Interviewer: What surface does this minibinder cover on its target, a FlgN family protein from Caldalkalibacillus?

The target sequence is: METHRELLQRLYAETCRIREQLARVHEDMNRNDPAVVEQLQAAVEARGHTIAKLQNLQQEGSLAWTGEEKELLARLREWEPELNERLRSLYTAFARQLQKLNQGKQAAHKYQQPYAAIYTDGTYIDKRK

The starting binder is: DEEEEKEEIKKEIKEKRKELEKLMEEIDKQFEEVMEKIKERGKKSGNEEAIEELKKLMFIFKAAFIVLLFLYEDAEMIASLFS

Predicted starting complex, target first:
Amino acid sequence: METHRELLQRLYAETCRIREQLARVHEDMNRNDPAVVEQLQAAVEARGHTIAKLQNLQQEGSLAWTGEEKELLARLREWEPELNERLRSLYTAFARQLQKLNQGKQAAHKYQQPYAAIYTDGTYIDKRK
Amino acid sequence: DEEEEKEEIKKEIKEKRKELEKLMEEIDKQFEEVMEKIKERGKKSGNEEAIEELKKLMFIFKAAFIVLLFLYEDAEMIASLFS
Repeated sequence: METHRELLQRLYAETCRIREQLARVHEDMNRNDPAVVEQLQAAVEARGHTIAKLQNLQQEGSLAWTGEEKELLARLREWEPELNERLRSLYTAFARQLQKLNQGKQAAHKYQQPYAAIYTDGTYIDKRK
Repeated sequence: DEEEEKEEIKKEIKEKRKELEKLMEEIDKQFEEVMEKIKERGKKSGNEEAIEELKKLMFIFKAAFIVLLFLYEDAEMIASLFS
């Protein structure tokens, strides 16, 4: 049976790992090793399990954070927008490359036109929030 | 009050997830269109290599999109732990 402190420490370590792995993903789709992206996906899925366990403890009323633990949570909270923005930037770059491929240009050299401007400038995914 | 607010957040995450999944379906269609265009080029040398490269790109794009979905949901869940 894992304590909430052990789960938080795991969450922190998993998040650091995701940050490192996400940094290795290139905006040029052709430069990415599929294994790097697969490992990132697995790391995010594993972290999801840790988050779920913490949420279960919260629902049971078992969570009471110490000052030190609140500092870890605050750091995690600051990092999450950074992870999301980086991945959204990667997704936008990938979408542009796919659009150039779809327009009949060669795969390696073609992305000169933006992926449909309304939804590739980040507006559609972020939406009107 | 707090329980009601958590249910609203869960509903928003579910709706956002469904919207993102529809976007992935459109991306799948674009990949299929590119694949068909390469096959329509016919006997050109390198078509099989281009197809394999496109499959690699499809995998990378789909995996990145799945990570985006998870990170979006995770950010909301982590924020809820703070309070």

Designer: A long, mostly helical face. The binder's second helix follows a hydrophobic stretch that includes target Val37, Val44, Leu87, Tyr91 and Phe94, then reaches target Ile51 and Leu73. Its first helix meets target Leu98 and Asn102. All structures here are computed, and each effect on binding is a judgment from the modelled interface, with nothing measured.

Interviewer: What does K37F do in the first helix?

Designer: It is predicted to be neutral. Binder Lys37 hydrogen-bonds to target Asn102, whereas phenylalanine only grazes target Gly104. New contacts elsewhere may offset the loss. The starting design remains the current lead.

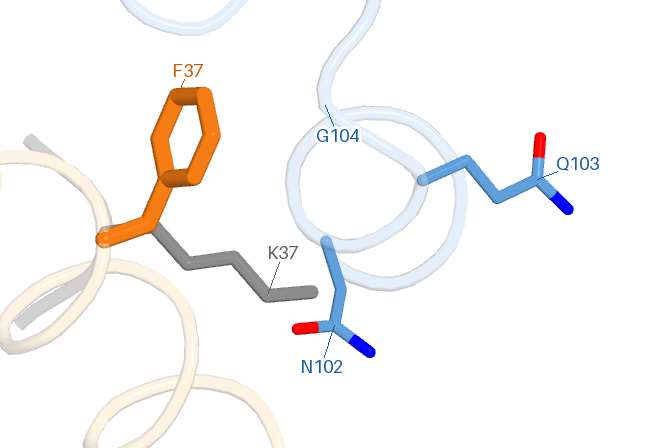
K37F beside target Asn102 and Gly104, with the old side chain gray, the new one orange and target residues blue. The close-ups each come from a single predicted structure, whose polar contacts are dashed; the text counts only contacts that most of the models share.

Interviewer: And E33M, a turn away?

Designer: Computed binding holds level. Methionine gives up the glutamate's hydrogen bond to target Asn102 and the binder repositions, so that bond looks dispensable.

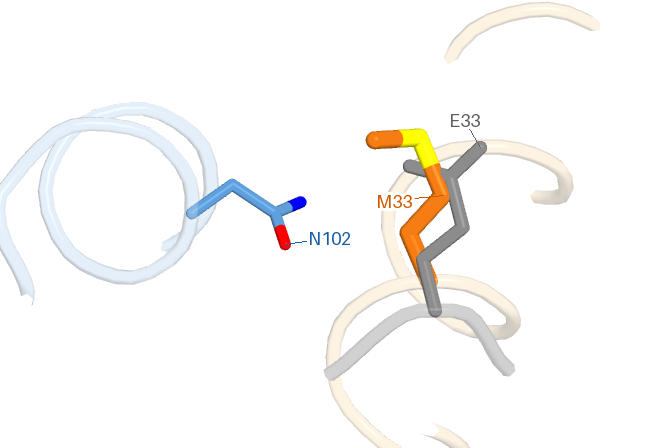
E33M beside target Asn102.

Interviewer: How about F59L, in the second helix?

Designer: The predicted effect is neutral. Binder Phe59 rests against target Pro34 and Glu38, while leucine just brushes the latter. The ring apparently contributes little here.

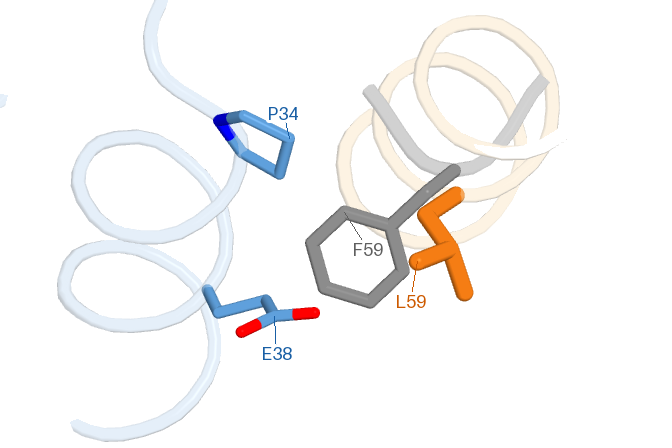
F59L with target Pro34 and Glu38.

Interviewer: What happens with A64L?

Designer: The calculation has no preference. Leucine keeps alanine's contact with target Phe94 and reaches target Val37, but binder Leu71 loses target Leu83.

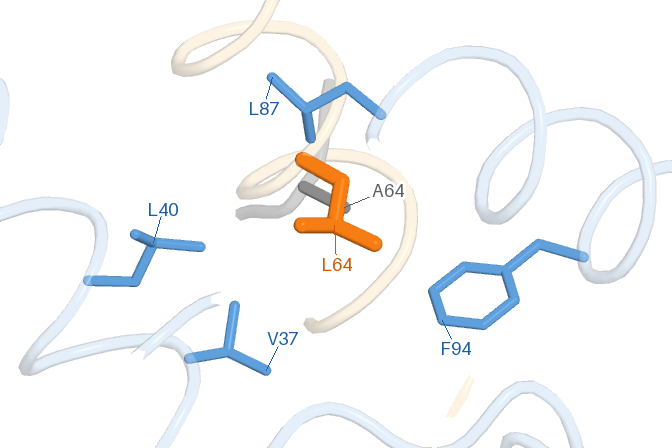
A64L among target Val37, Leu40, Leu87 and Phe94.

Interviewer: And removing a hydroxyl with Y72F?

Designer: Predicted binding is about the same. The binder moves, and a backbone hydrogen bond to target Asn84 gives way to a glancing contact.

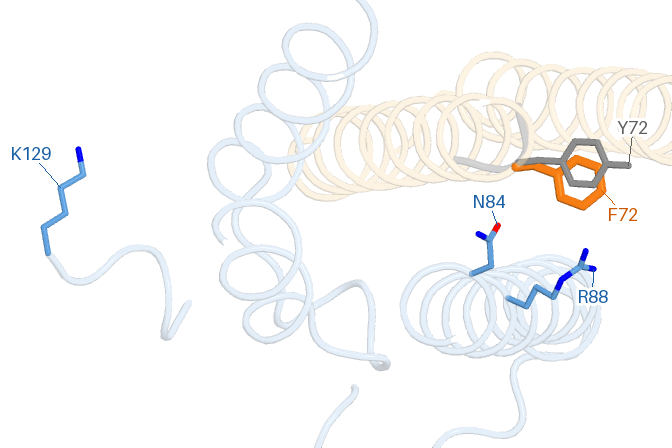
Y72F near target Asn84 and Arg88.

Interviewer: What about E19M, in the first helix?

Designer: It is predicted to be neutral. Neither side chain engages the target steadily, although the binder resettles and its Gln30 meets target Tyr111.

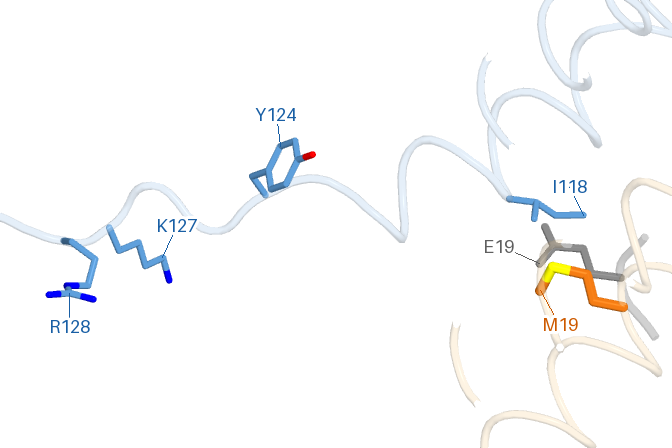
E19M with target Ile118, Tyr124, Lys127 and Arg128.

Interviewer: How does F61L fare?

Designer: Computed binding hardly changes. Binder Phe61, in the second helix, lies among target Met29, Tyr91, Phe94 and Ala95, and leucine retains only the aromatic partners. The binder shifts and brings its Leu20 onto target Tyr91, perhaps compensating. None of the mutations so far is carried forward.

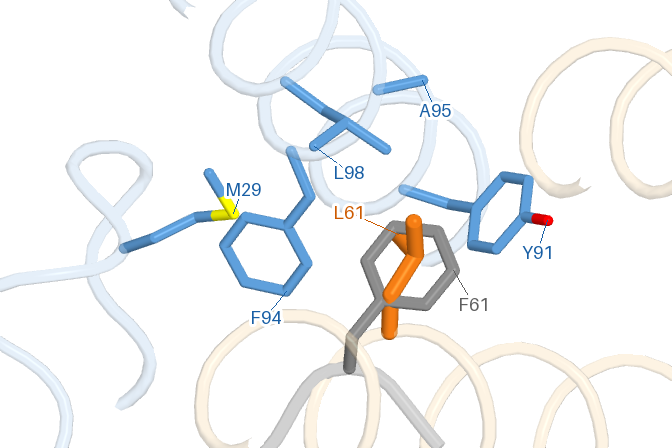
F61L among target Met29, Tyr91, Phe94 and Ala95.

Interviewer: What does A75W do, farther along that helix?

Designer: It is predicted to be beneficial, and this design becomes the current lead. Alanine touches target Glu80, while tryptophan also covers target Pro81, whose ring is a natural partner for a flat aromatic face. The binder adjusts too: its Glu5 forms a salt bridge with target Arg77, and its Leu20 and Ala64 meet target Tyr91. The gain may therefore be partly indirect.

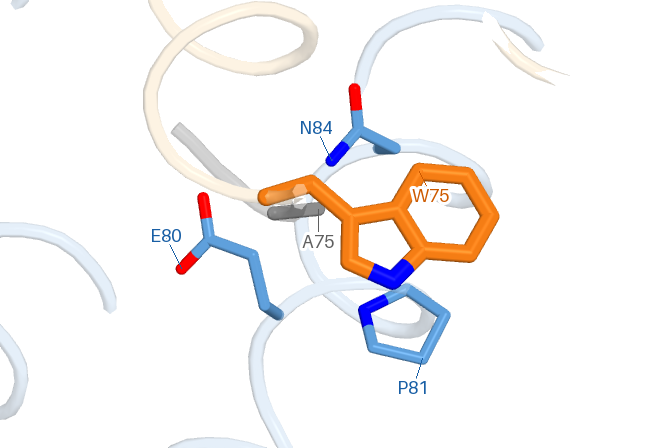
A75W beside target Glu80, Pro81 and Asn84.

Interviewer: And I27V/Y72L, with a mutation in each helix?

Designer: Computed binding goes up sharply, and both join the current lead. Binder Ile27 contacts target Tyr91 and Ala95, and valine keeps only Tyr91. Binder Tyr72 leans on target Asn84 and hydrogen-bonds to target Arg88; afterward, binder Leu72 and Leu71 both make backbone hydrogen bonds to that asparagine. Smaller side chains may let the helices seat better, but neither mutation can be credited alone.

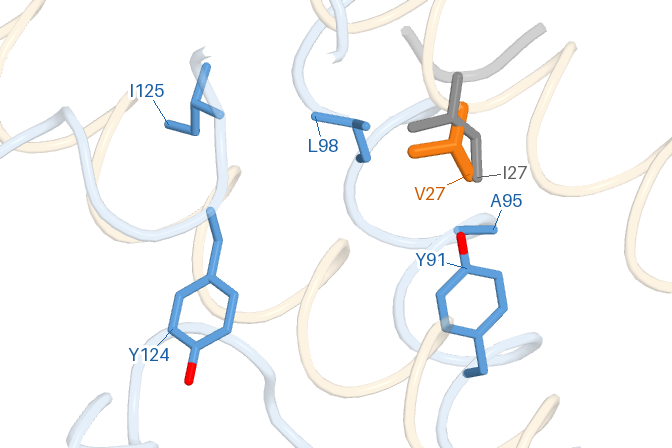
I27V near target Tyr91, Ala95 and Leu98.

Interviewer: What comes of V27K/E49D?

Designer: The pair is disfavored by the calculation. Binder Lys27 leaves target Tyr91 for Ala95 and a hydrogen bond to Gln99, while binder Gln30 and Phe31 lose target Leu98. Binder position 49 has no lasting target contact either way. A charge in a hydrophobic patch is a plausible cause, though it isn't isolated.

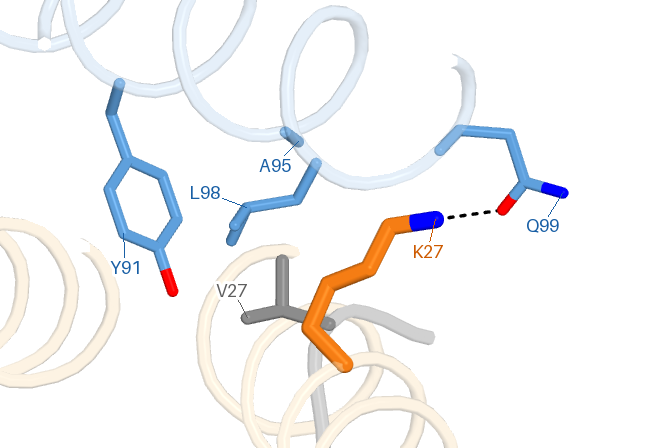
V27K with target Tyr91, Ala95, Leu98 and Gln99.

Interviewer: And F70L/W75L?

Designer: That design is predicted to bind far worse. Binder Leu70 keeps target Val44 but drops Glu45, and binder Leu75 trades target Glu80 and Pro81 for Asn84. The binder moves, and its distant Lys56 and Phe59 come off target Pro34. One or both of the replaced rings may help hold the second helix in register.

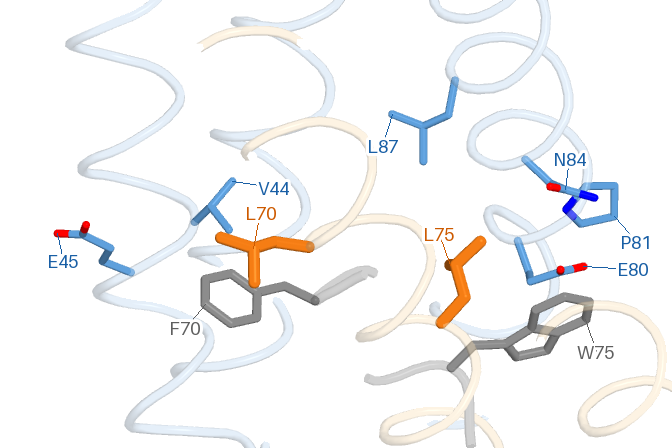
F70L/W75L with target Val44, Glu45, Glu80, Pro81 and Asn84.

Interviewer: What does A64I do?

Designer: The predicted effect is positive, so it enters the current lead. Binder Ala64 touches only target Tyr91 here, whereas isoleucine also reaches target Leu87 and Phe94, probably filling hydrophobic space. Leucine is neutral at this position in the starting design, so bulk alone is an incomplete explanation. Isoleucine's branching or the intervening mutations could matter.

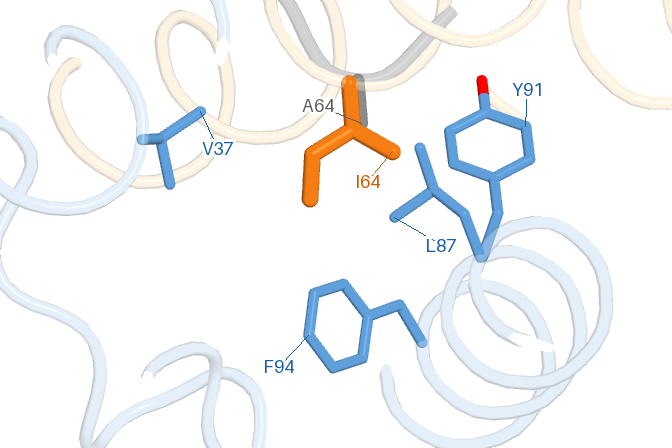
A64I among target Val37, Leu87, Tyr91 and Phe94.

Interviewer: How about F31S/E53N?

Designer: Computed binding goes down. In the first helix, serine nearly loses the phenylalanine's contact with target Leu98. In the second, uncharged asparagine cannot keep the glutamate's salt bridge to target Lys110. Either loss could be responsible.

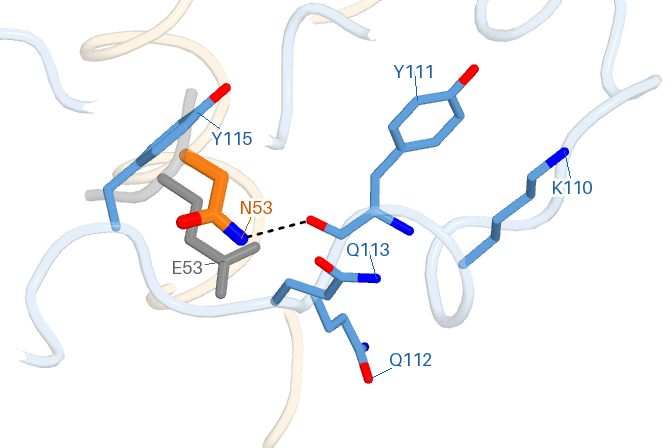
E53N near target Lys110 and Tyr111.

Interviewer: What does F61L do in the current lead?

Designer: Here it is predicted to be deleterious. Leucine keeps target Met29, Tyr91 and Phe94 but misses Leu98, and binder Leu23 loses target Thr92 and Ala95. Since the same mutation is neutral in the starting design, the ring's value seems to depend on how the binder sits.

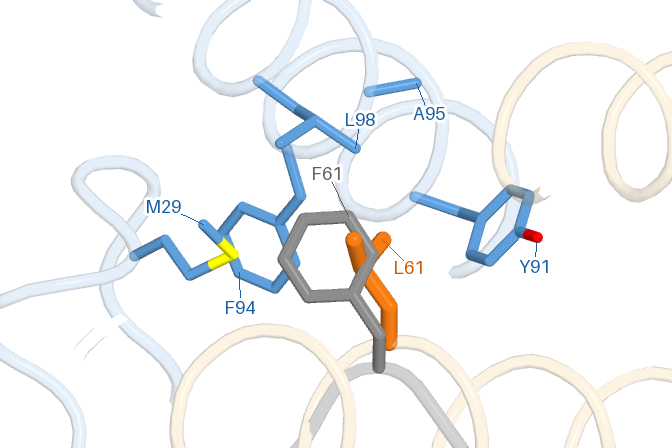
F61L with target Met29, Tyr91, Phe94 and Leu98.

Interviewer: And the combination F61L/L81I?

Designer: It is predicted to bind worse than the current lead. Binder Leu61 again misses target Leu98. Near the binder's end, Ile81 keeps target Leu54 and adds Gln55, but gives up target Leu73 and a backbone hydrogen bond to Trp65. F61L is already disfavored alone, so the share due to L81I is unclear.

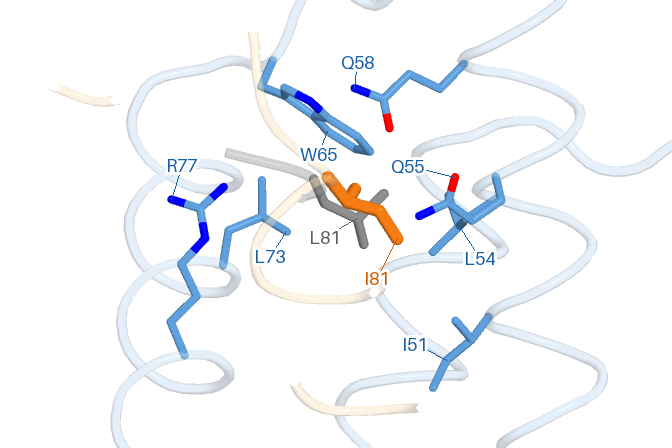
L81I among target Leu54, Gln55, Trp65 and Leu73.

Interviewer: What about L57A/S80A, both in the second helix?

Designer: The predicted effect is negative. Binder Ala57 still meets target Met29, though with less hydrophobic surface to offer. Binder Ala80 keeps the backbone hydrogen bond to target Gln58 but lacks the hydroxyl that bonds to target Gln55. The effects cannot be separated.

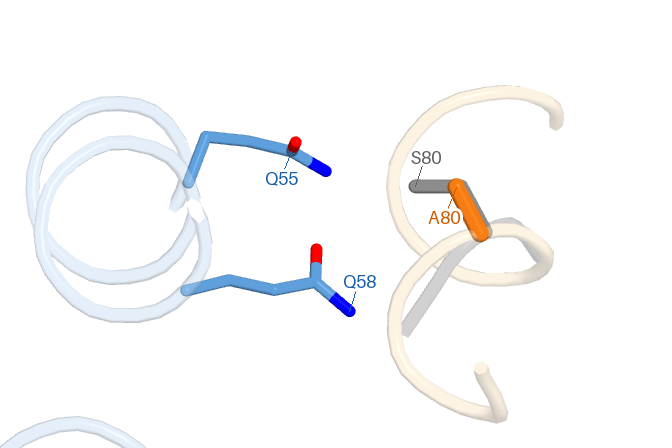
S80A beside target Gln55 and Gln58.

Interviewer: And L71A/M77K?

Designer: It is predicted to be neutral, leaving the current lead unchanged. Binder Ala71 loses target Val44 but retains the backbone hydrogen bond to target Asn84. Binder Lys77 lies against target Ile51 and Gln55 as methionine does, presumably using its long aliphatic stem. Binder Ser80 also loses its bond to target Gln55, which suggests that bond is not essential.

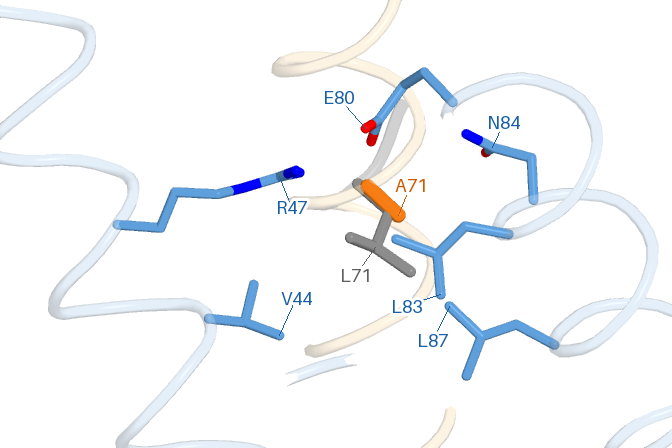
L71A with target Val44, Leu83, Asn84 and Leu87.

Interviewer: Which design comes out best overall?

Designer: The one carrying I27V/A64I/Y72L/A75W. It is predicted to bind far better than the start, and its interface is modelled with confidence.

Its sequence is: DEEEEKEEIKKEIKEKRKELEKLMEEVDKQFEEVMEKIKERGKKSGNEEAIEELKKLMFIFKAIFIVLLFLLEDWEMIASLFS

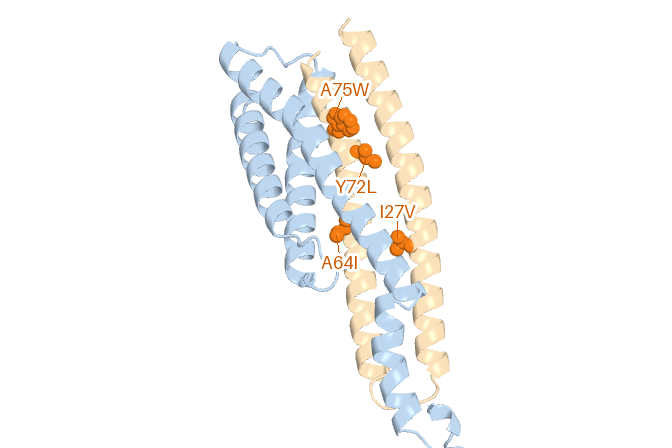
The final complex, with the target pale blue, the binder pale orange and the side chains changed by I27V/A64I/Y72L/A75W as orange spheres.

Interviewer: So what does this target want from a binder?

Designer: The predictions favor a hydrophobic center, with binder Phe61 and Ile64 against target Tyr91 and Phe94, and a broad aromatic at binder position 75 over target Glu80 and Pro81. They also favor modest aliphatic side chains at binder positions 27 and 72, taken as a pair.

The support for keeping binder Phe31, Leu57, Phe70 and Leu81 for packing, Glu53 for its salt bridge and Ser80 as a small polar residue is weaker, since it comes from combined mutations. Binder positions 19, 33, 37 and 59 look tolerant in the starting design, as do 71 and 77 later.

The calculation disfavors designs that put lysine at binder position 27, shrink the rings at 70 and 75 together, or trim Phe61 once the surrounding fit has changed.